Designing a minibinder for a bacterial Fe-S cluster assembly protein

An arginine in a loop of the target stands out at this site, where the starting binder meets it with several backbone hydrogen bonds. The target is a SUF system NifU family Fe-S cluster assembly protein, and the binder has 65 residues and meets it through two helices and the loop between them. Every structure and every change in binding here is computed, not measured.

Target sequence: MELDNINSLYNDILIEHYQRPFNKKIIENYNIKQEGINPSCGDELELYLKINNQKVEDLSFQGKGCSVSIASASIMCYLISTLKEYNIKDIKDLIDNIIDYIKGKIEYENIFNENFRELKQEFQDLLALKDIYKIPVRLKCALLSWITLKEILEELT

Starting binder: QSFTFDIDPNTLNDDELFAQIGEVRRRGAALDPNAEDPDDKRAFRQYMRIKAQFLAVIAERAAAQ

Folding the sequences together gives this model.
Amino acid sequence: MELDNINSLYNDILIEHYQRPFNKKIIENYNIKQEGINPSCGDELELYLKINNQKVEDLSFQGKGCSVSIASASIMCYLISTLKEYNIKDIKDLIDNIIDYIKGKIEYENIFNENFRELKQEFQDLLALKDIYKIPVRLKCALLSWITLKEILEELT
Amino acid sequence: QSFTFDIDPNTLNDDELFAQIGEVRRRGAALDPNAEDPDDKRAFRQYMRIKAQFLAVIAERAAAQ
Repeated sequence: MELDNINSLYNDILIEHYQRPFNKKIIENYNIKQEGINPSCGDELELYLKINNQKVEDLSFQGKGCSVSIASASIMCYLISTLKEYNIKDIKDLIDNIIDYIKGKIEYENIFNENFRELKQEFQDLLALKDIYKIPVRLKCALLSWITLKEILEELT
Repeated sequence: QSFTFDIDPNTLNDDELFAQIGEVRRRGAALDPNAEDPDDKRAFRQYMRIKAQFLAVIAERAAAQ
């Protein structure tokens, strides 16, 4: 229900990630665990990462909260898990752009600079988060996982 | 498993687009996003990529009206 409020053609993608979330589990070989809490609505999130040689080998989450927070965390794990060959510094830069996109500060095309050009066609699940910022409570739900991951990567770089 | 869809959504009219995305969804429903087998993982990702491409064409045409 909450996924329909933005009246977006991309609600199909949000519903997919909410109903069949990617990597909503505790990966057994994690070396980093980080909690994210949204004080505005009480959404709870835990991220589990396996980081080795400054690369993200695996990423998973557990959580409870609104459907947007679960769907956004699933999208994050789904997309970031494809970046196994990227250095965490580059991933952090990409995440900063994605956060700006979710906040409505930049357009989808502007997420991708020269280092990330090939991701434009692979990261289209992010279109499901277009215009979510127009509903402020949903914005915080959508950002929770991304901000939590950004905090992790900031401590490692 | 594999997931292939040979049709470029930009070549379809609106009725064809909606019919084809229905078929994409029907075939994708059998796939597991968390499958262990690498071929099954790839098939699910191909499904999601193709679905997003079709939705983007639909959204662009709706905005042009």

Each step mutates the baseline, meaning the best binder so far, and is compared with it.

Does P33M+A52V damage predicted binding? It does; binding suffers. In the baseline, loop residue P33 rests against target R20, and A52 in the second helix meets target Q124. The variant has no reliable placement, perhaps because methionine loosens the loop or valine crowds the helix face.

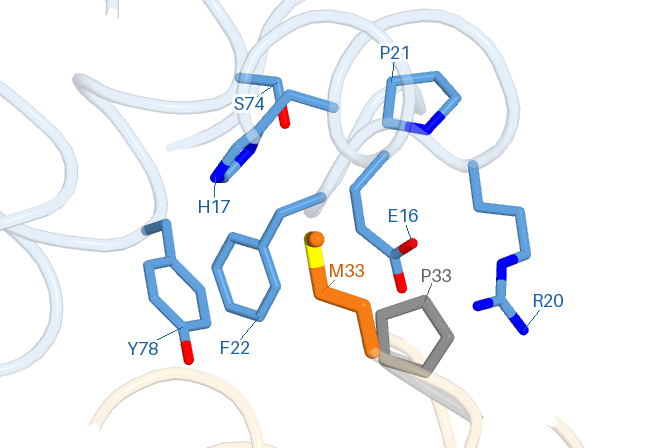
P33M near target R20, P21 and F22, with the old side chain gray, the new one orange and target residues blue. Dashes in these pictures mark polar contacts in a single prediction; the description keeps to bonds found in a majority of the models.

Is E36Y+L55D predicted to improve on the baseline? No, it is a large step backward, with no dependable pose. Loop residue E36 has no lasting target contact, whereas L55 in the second helix lies against target Y10 and I13. A charge on that hydrophobic patch is the likelier culprit.

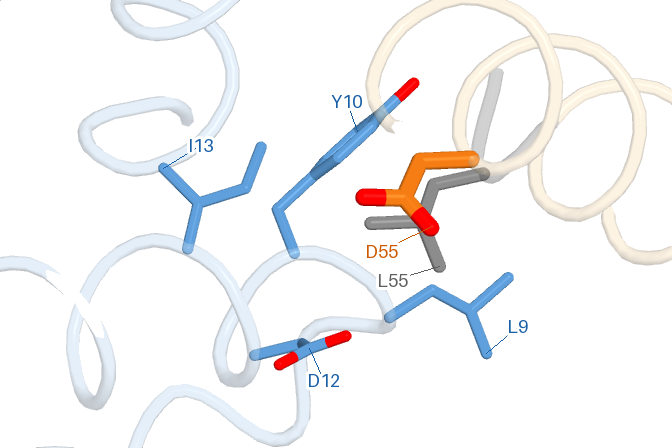
L55D, overlaid on the baseline pose, near target L9, Y10 and I13.

What happens to binding with G28E+L31D+N34L+R45N? It likely drops sharply. The binder's G28 and L31 make backbone hydrogen bonds to target R20, N34 bonds to the backbone of target P21 and N23, and R45 reaches target Y78 and S81. Leucine cannot replace the side-chain bonds, and asparagine is much shorter than arginine, which may explain why the pose becomes uncertain.

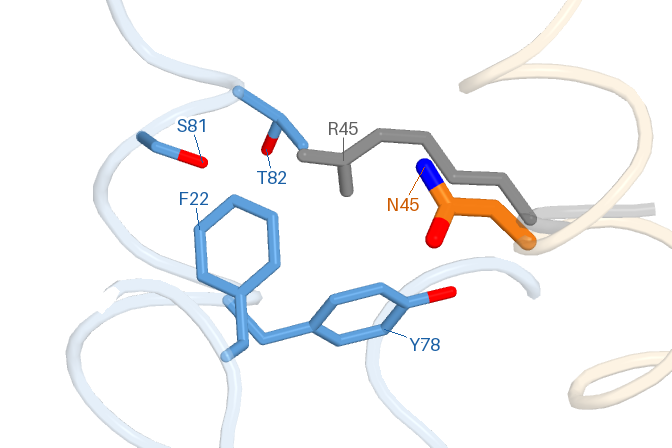
R45N, overlaid on the baseline pose, near target Y78 and S81.

Does K51E+A56D help or harm predicted binding? It harms it badly, leaving no trustworthy pose. K51 in the second helix forms salt bridges with target D12 and E16, so glutamate there probably turns attraction into repulsion. A56, which only grazes target Y10 and Q124, adds further negative charge as aspartate.

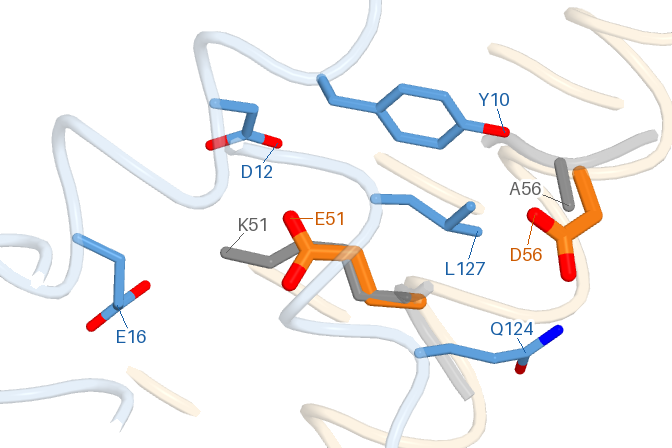
K51E+A56D, overlaid on the baseline pose, near target Y10, D12, E16 and Q124.

True or false: would P33K+Y47E favor binding? False; predicted binding is about the same. K33 keeps the contact with target R20, bonds to its backbone and reaches target F22, while E47 loses the tyrosine's hydrogen bond to target E16. The pose shifts, bringing binder D14 and F18 onto target M1 but weakening contacts of binder G28, R45 and M48. Gains and losses may cancel, and the baseline stays.

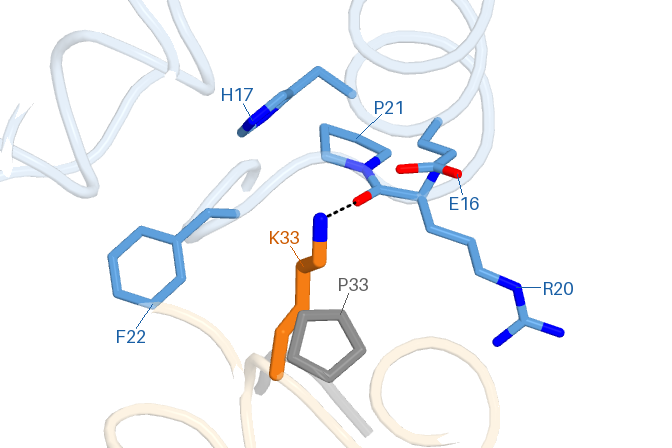
P33K near target R20, P21 and F22.

Does P33A+N34L+F44L+Y47S damage predicted binding? It does, severely. The mutations alter the loop where it holds target R20, P21 and N23, remove the ring lying against target Y78, and shorten the side chain bonded to target E16. No convincing pose remains, and the blame cannot be divided.

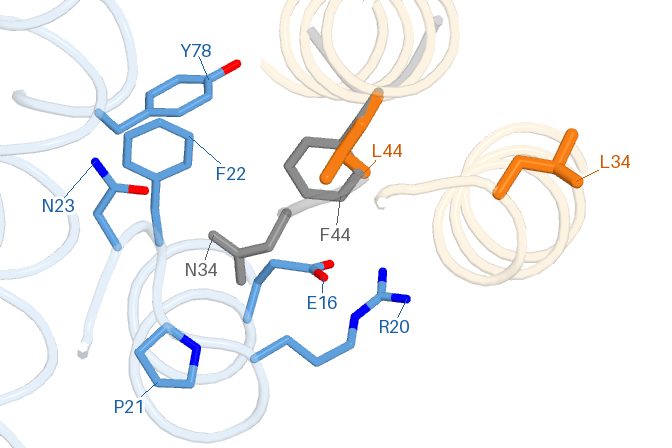
F44L+N34L, overlaid on the baseline pose, near target P21, N23 and Y78.

Is R25E+P33K predicted to be an improvement? No, it is much worse and has no settled pose. R25 in the first helix forms a salt bridge with target D12, which glutamate would repel. Since P33K, beside target R20, appeared earlier without a net loss, suspicion falls mainly on R25E.

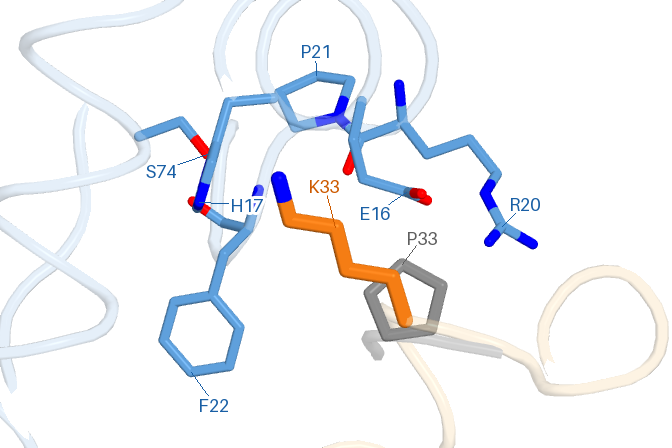
P33K, overlaid on the baseline pose, near target R20 and F22.

What happens to binding with R45H+K51P? It likely falls a long way, and the placement is unreliable. Histidine may be too short to copy the bonds from R45 to target Y78 and S81. Proline removes the charge paired with target D12 and E16, and may also kink the second helix.

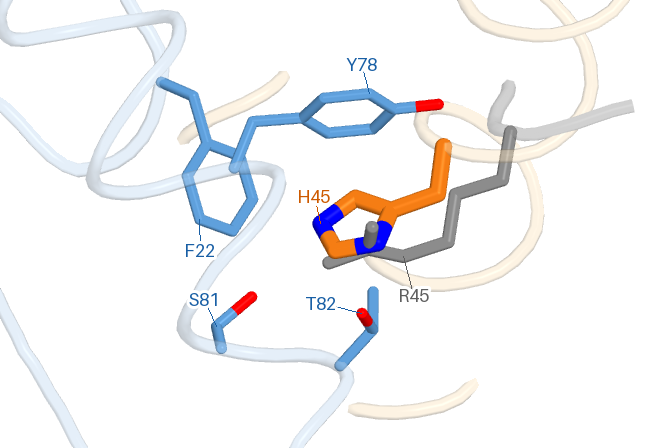
R45H near target Y78, S81 and T82.

Does P33I+F44N+K51Y+L55Y help or harm? It harms predicted binding greatly, with no credible pose. Besides changing the contact with target R20, it puts a small polar group by target Y78, removes the lysine facing target D12 and E16, and adds bulk against target Y10 and I13. Any of these could contribute.

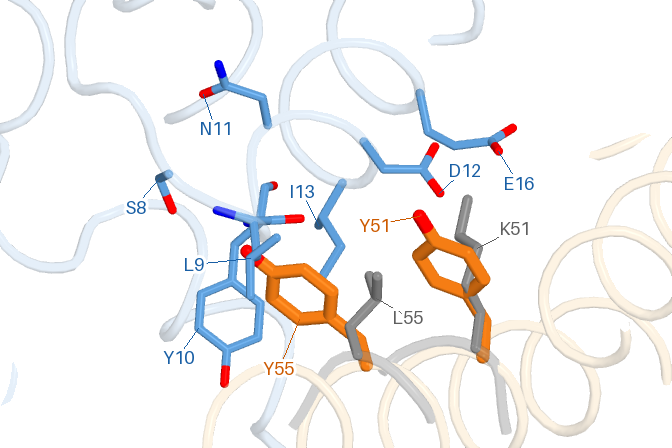
L55Y+K51Y, overlaid on the baseline pose, near target Y10, D12, I13 and E16.

True or false: would N34F+L55F favor binding? False; it is predicted to disfavor binding strongly, and the pose is uncertain. F34 cannot make the asparagine's bonds to the backbone of target P21 and N23. F55 remains hydrophobic, but its ring may fit target Y10 and I13 less well than leucine.

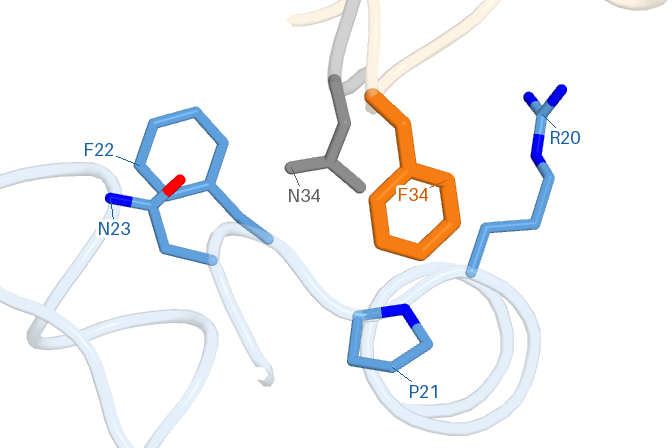
N34F, overlaid on the baseline pose, near target P21 and N23.

Does K51E+I58L damage predicted binding? It does, heavily, leaving no firm placement. I58L is a mild change against target L9, whereas K51E again sets an acid opposite target D12 and E16. Two large losses sharing K51E suggest that this charge reversal is costly.

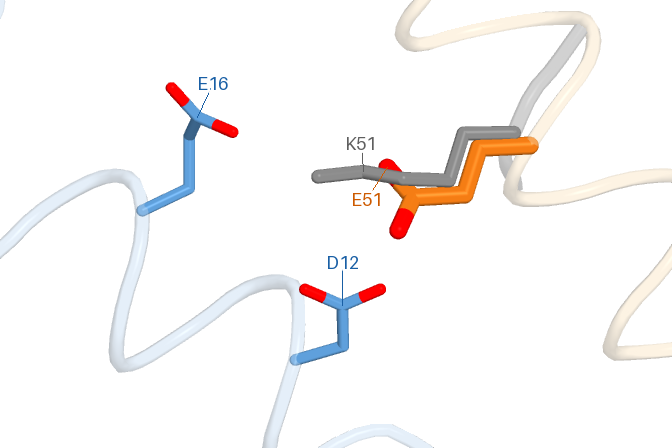
K51E, overlaid on the baseline pose, near target D12 and E16.

Is I21A+A30S predicted to improve on the baseline? Yes, by a wide margin, and it becomes the new baseline. Neither first-helix position touches the target steadily, before or after. Elsewhere, binder D14 and F18 gain target M1, while binder A29, R45 and M48 lose contacts with target R20, Y78 and E16, respectively. The smaller A21 may let the helices settle differently, but P33K+Y47E made a similar exchange without benefit, so the contacts alone do not explain the gain.

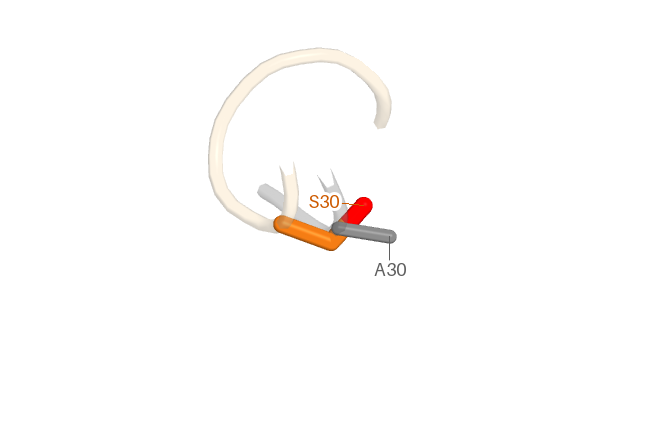
A30S, with no target residue close enough to be drawn.

What happens to binding with F18Q+A29V+L55W+Q65V? It likely goes far down. Q18 gives up the ring's contacts with target M1 and I6, and V65 loses the glutamine's hydrogen bond to the backbone of M1. V29, like alanine, only brushes target R20, while W55 adds target Y10 to the leucine's partners. Binder R61 and A62 also leave M1, so a looser hold on the target's N-terminus is a plausible cause.

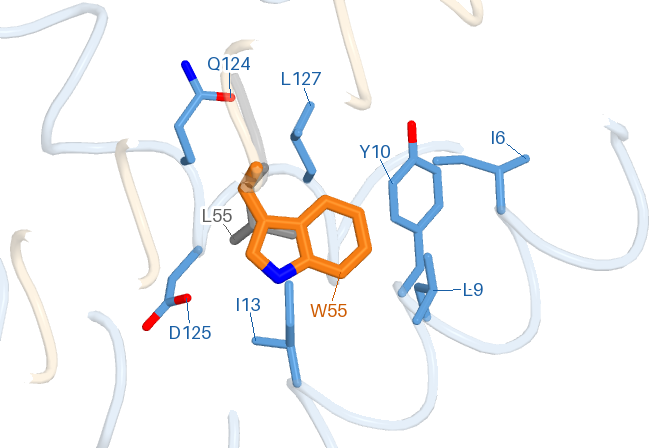
L55W near target L9, Y10, I13 and Q124.

Does D14L+L17A+R25K+I58L help or harm predicted binding? It harms it considerably. L14 still touches target M1 but cannot bond to its backbone, and A17 loses a faint contact there. K25 keeps only the salt bridge to target D12, where arginine also reached target E16, and L58 withdraws from target M1 and L9. Binder F18 and R61 lose M1 too, again implicating that end of the site.

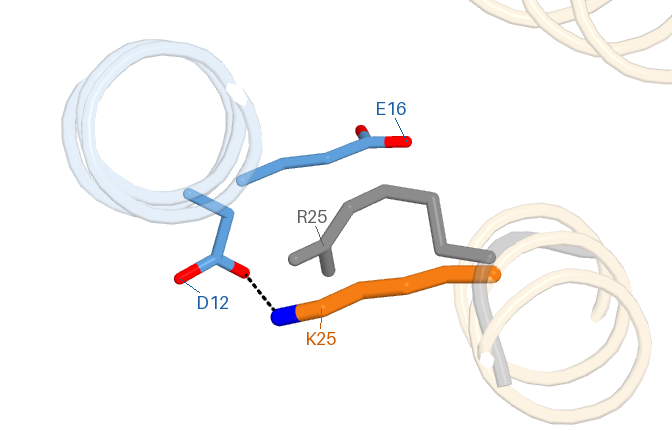
R25K near target D12 and E16.

True or false: would F18L+A29Y favor binding? False; predicted binding is essentially unchanged, so the baseline stays. L18 keeps target M1 and N5 but loses I6, and binder A62 leaves M1. Y29 lies against target E16 and R20 and bonds to target Q19, far more than alanine does, yet the pair brings no net gain.

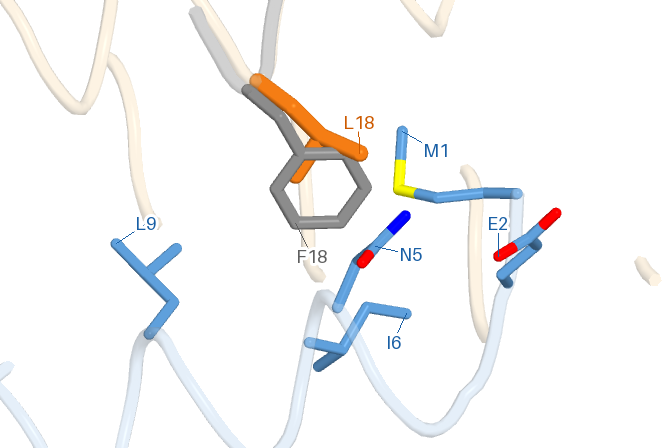
F18L near target M1, N5 and I6.

Does F44L+M48L+A52V+I58N damage predicted binding? It does, greatly, and no reliable pose is found. F44 and M48 cover target Y78, with F44 also on target F22, and leucines may not reach as well. Valine may crowd the spot where A52 meets target E122 and Q124, and asparagine is a polar substitute for I58 against target M1 and L9.

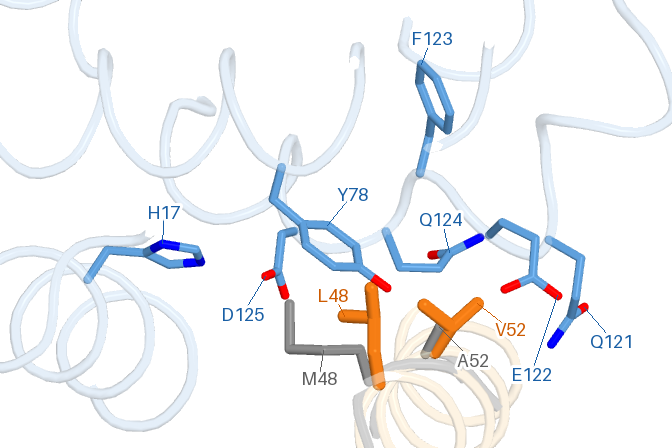
M48L+A52V, overlaid on the baseline pose, near target Y78, E122 and Q124.

Is A56Y+A59N predicted to be an improvement? No, it is roughly equal and is not kept. Y56 extends the alanine's contact with target Q124 to K120 and Q121, and N59 sits more firmly on target L127. Binder E60 gains a salt bridge to K120, while binder I58 loses target M1. This edge seems to tolerate larger side chains without rewarding them.

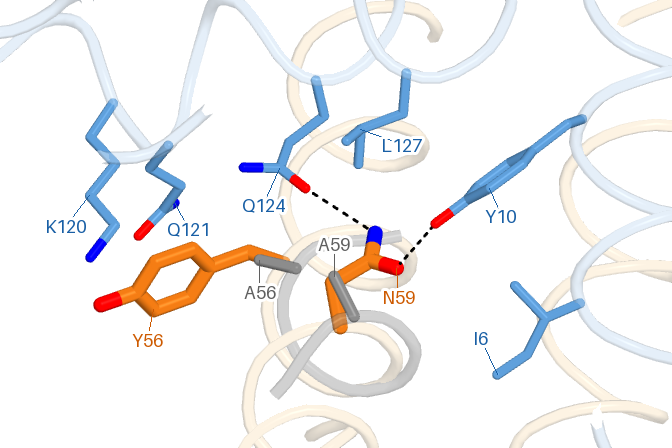
A56Y+A59N near target K120, Q121, Q124 and L127.

What happens to binding with F18L+R25M+Q53R+I58V? It likely goes up, and the variant becomes the baseline. M25 trades the arginine's salt bridges for close contact with target D12, I13 and E16. L18 holds target M1 and I6, V58 keeps target M1 and L9, and R53, like glutamine, only skims target Q121. Binder A21 and A59 gain target L9 and L127, while binder L31 loses its bond to target R20 and A62 leaves M1. Snugger nonpolar packing may be responsible, though no single mutation can take the credit.

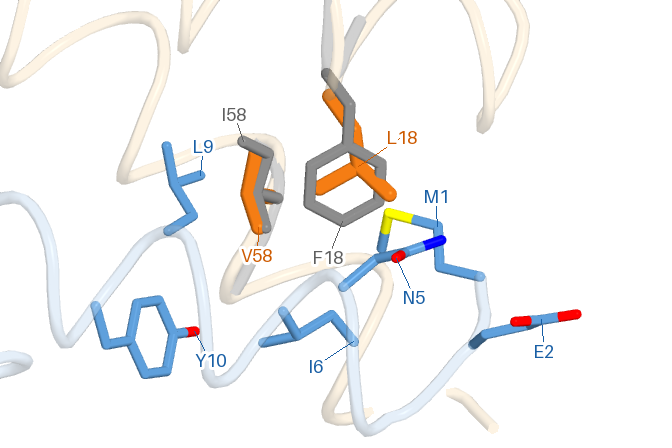
F18L+I58V near target M1, I6 and L9.

This last variant is the best overall, carrying I21A+A30S and F18L+R25M+Q53R+I58V. It has a confidently modelled interface and is predicted to bind far better than the start.

Final binder: QSFTFDIDPNTLNDDELLAQAGEVMRRGASLDPNAEDPDDKRAFRQYMRIKARFLAVVAERAAAQ

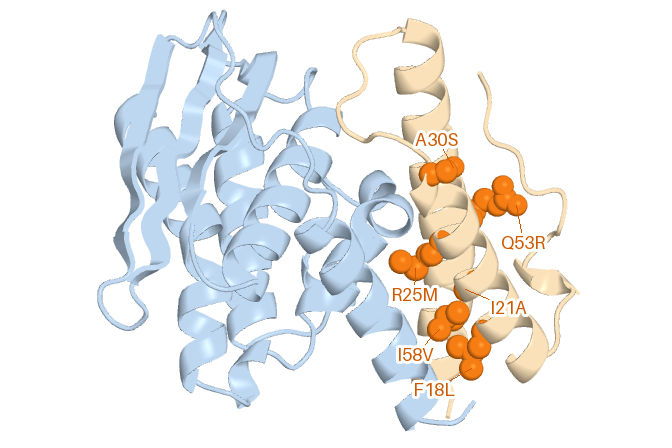
The final complex, with the target pale blue, the binder pale orange and side chains that differ from the start as orange spheres.

So what does this target want from a binder? Mutations always came in groups, so the lessons for single positions are inferences. The predictions favor moderate nonpolar side chains over target M1, I6, L9 and I13, supplied by binder L18, M25, L55 and V58, with a small A21 alongside. They also favor keeping binder D14 and Q65 to hydrogen bond with the backbone of target M1.

Near the target's acidic E16 and D125, the favored design keeps a positive K51, with Y47 bonding to E16. Binder F44 and M48 cover target Y78, R45 reaches target S81, and a small A52 fits against target E122 and Q124. In the binder's loop, P33 meets target R20 and F22, while N34 bonds to the backbone of target P21 and N23.

The predictions argue against acids at binder positions 25 and 51, charged or aromatic replacements for L55, hydrophobic replacements for N34, valine at 52, and shorter side chains at 44 and 45. Extra contacts from large side chains at 29 and 56 bring no clear predicted benefit.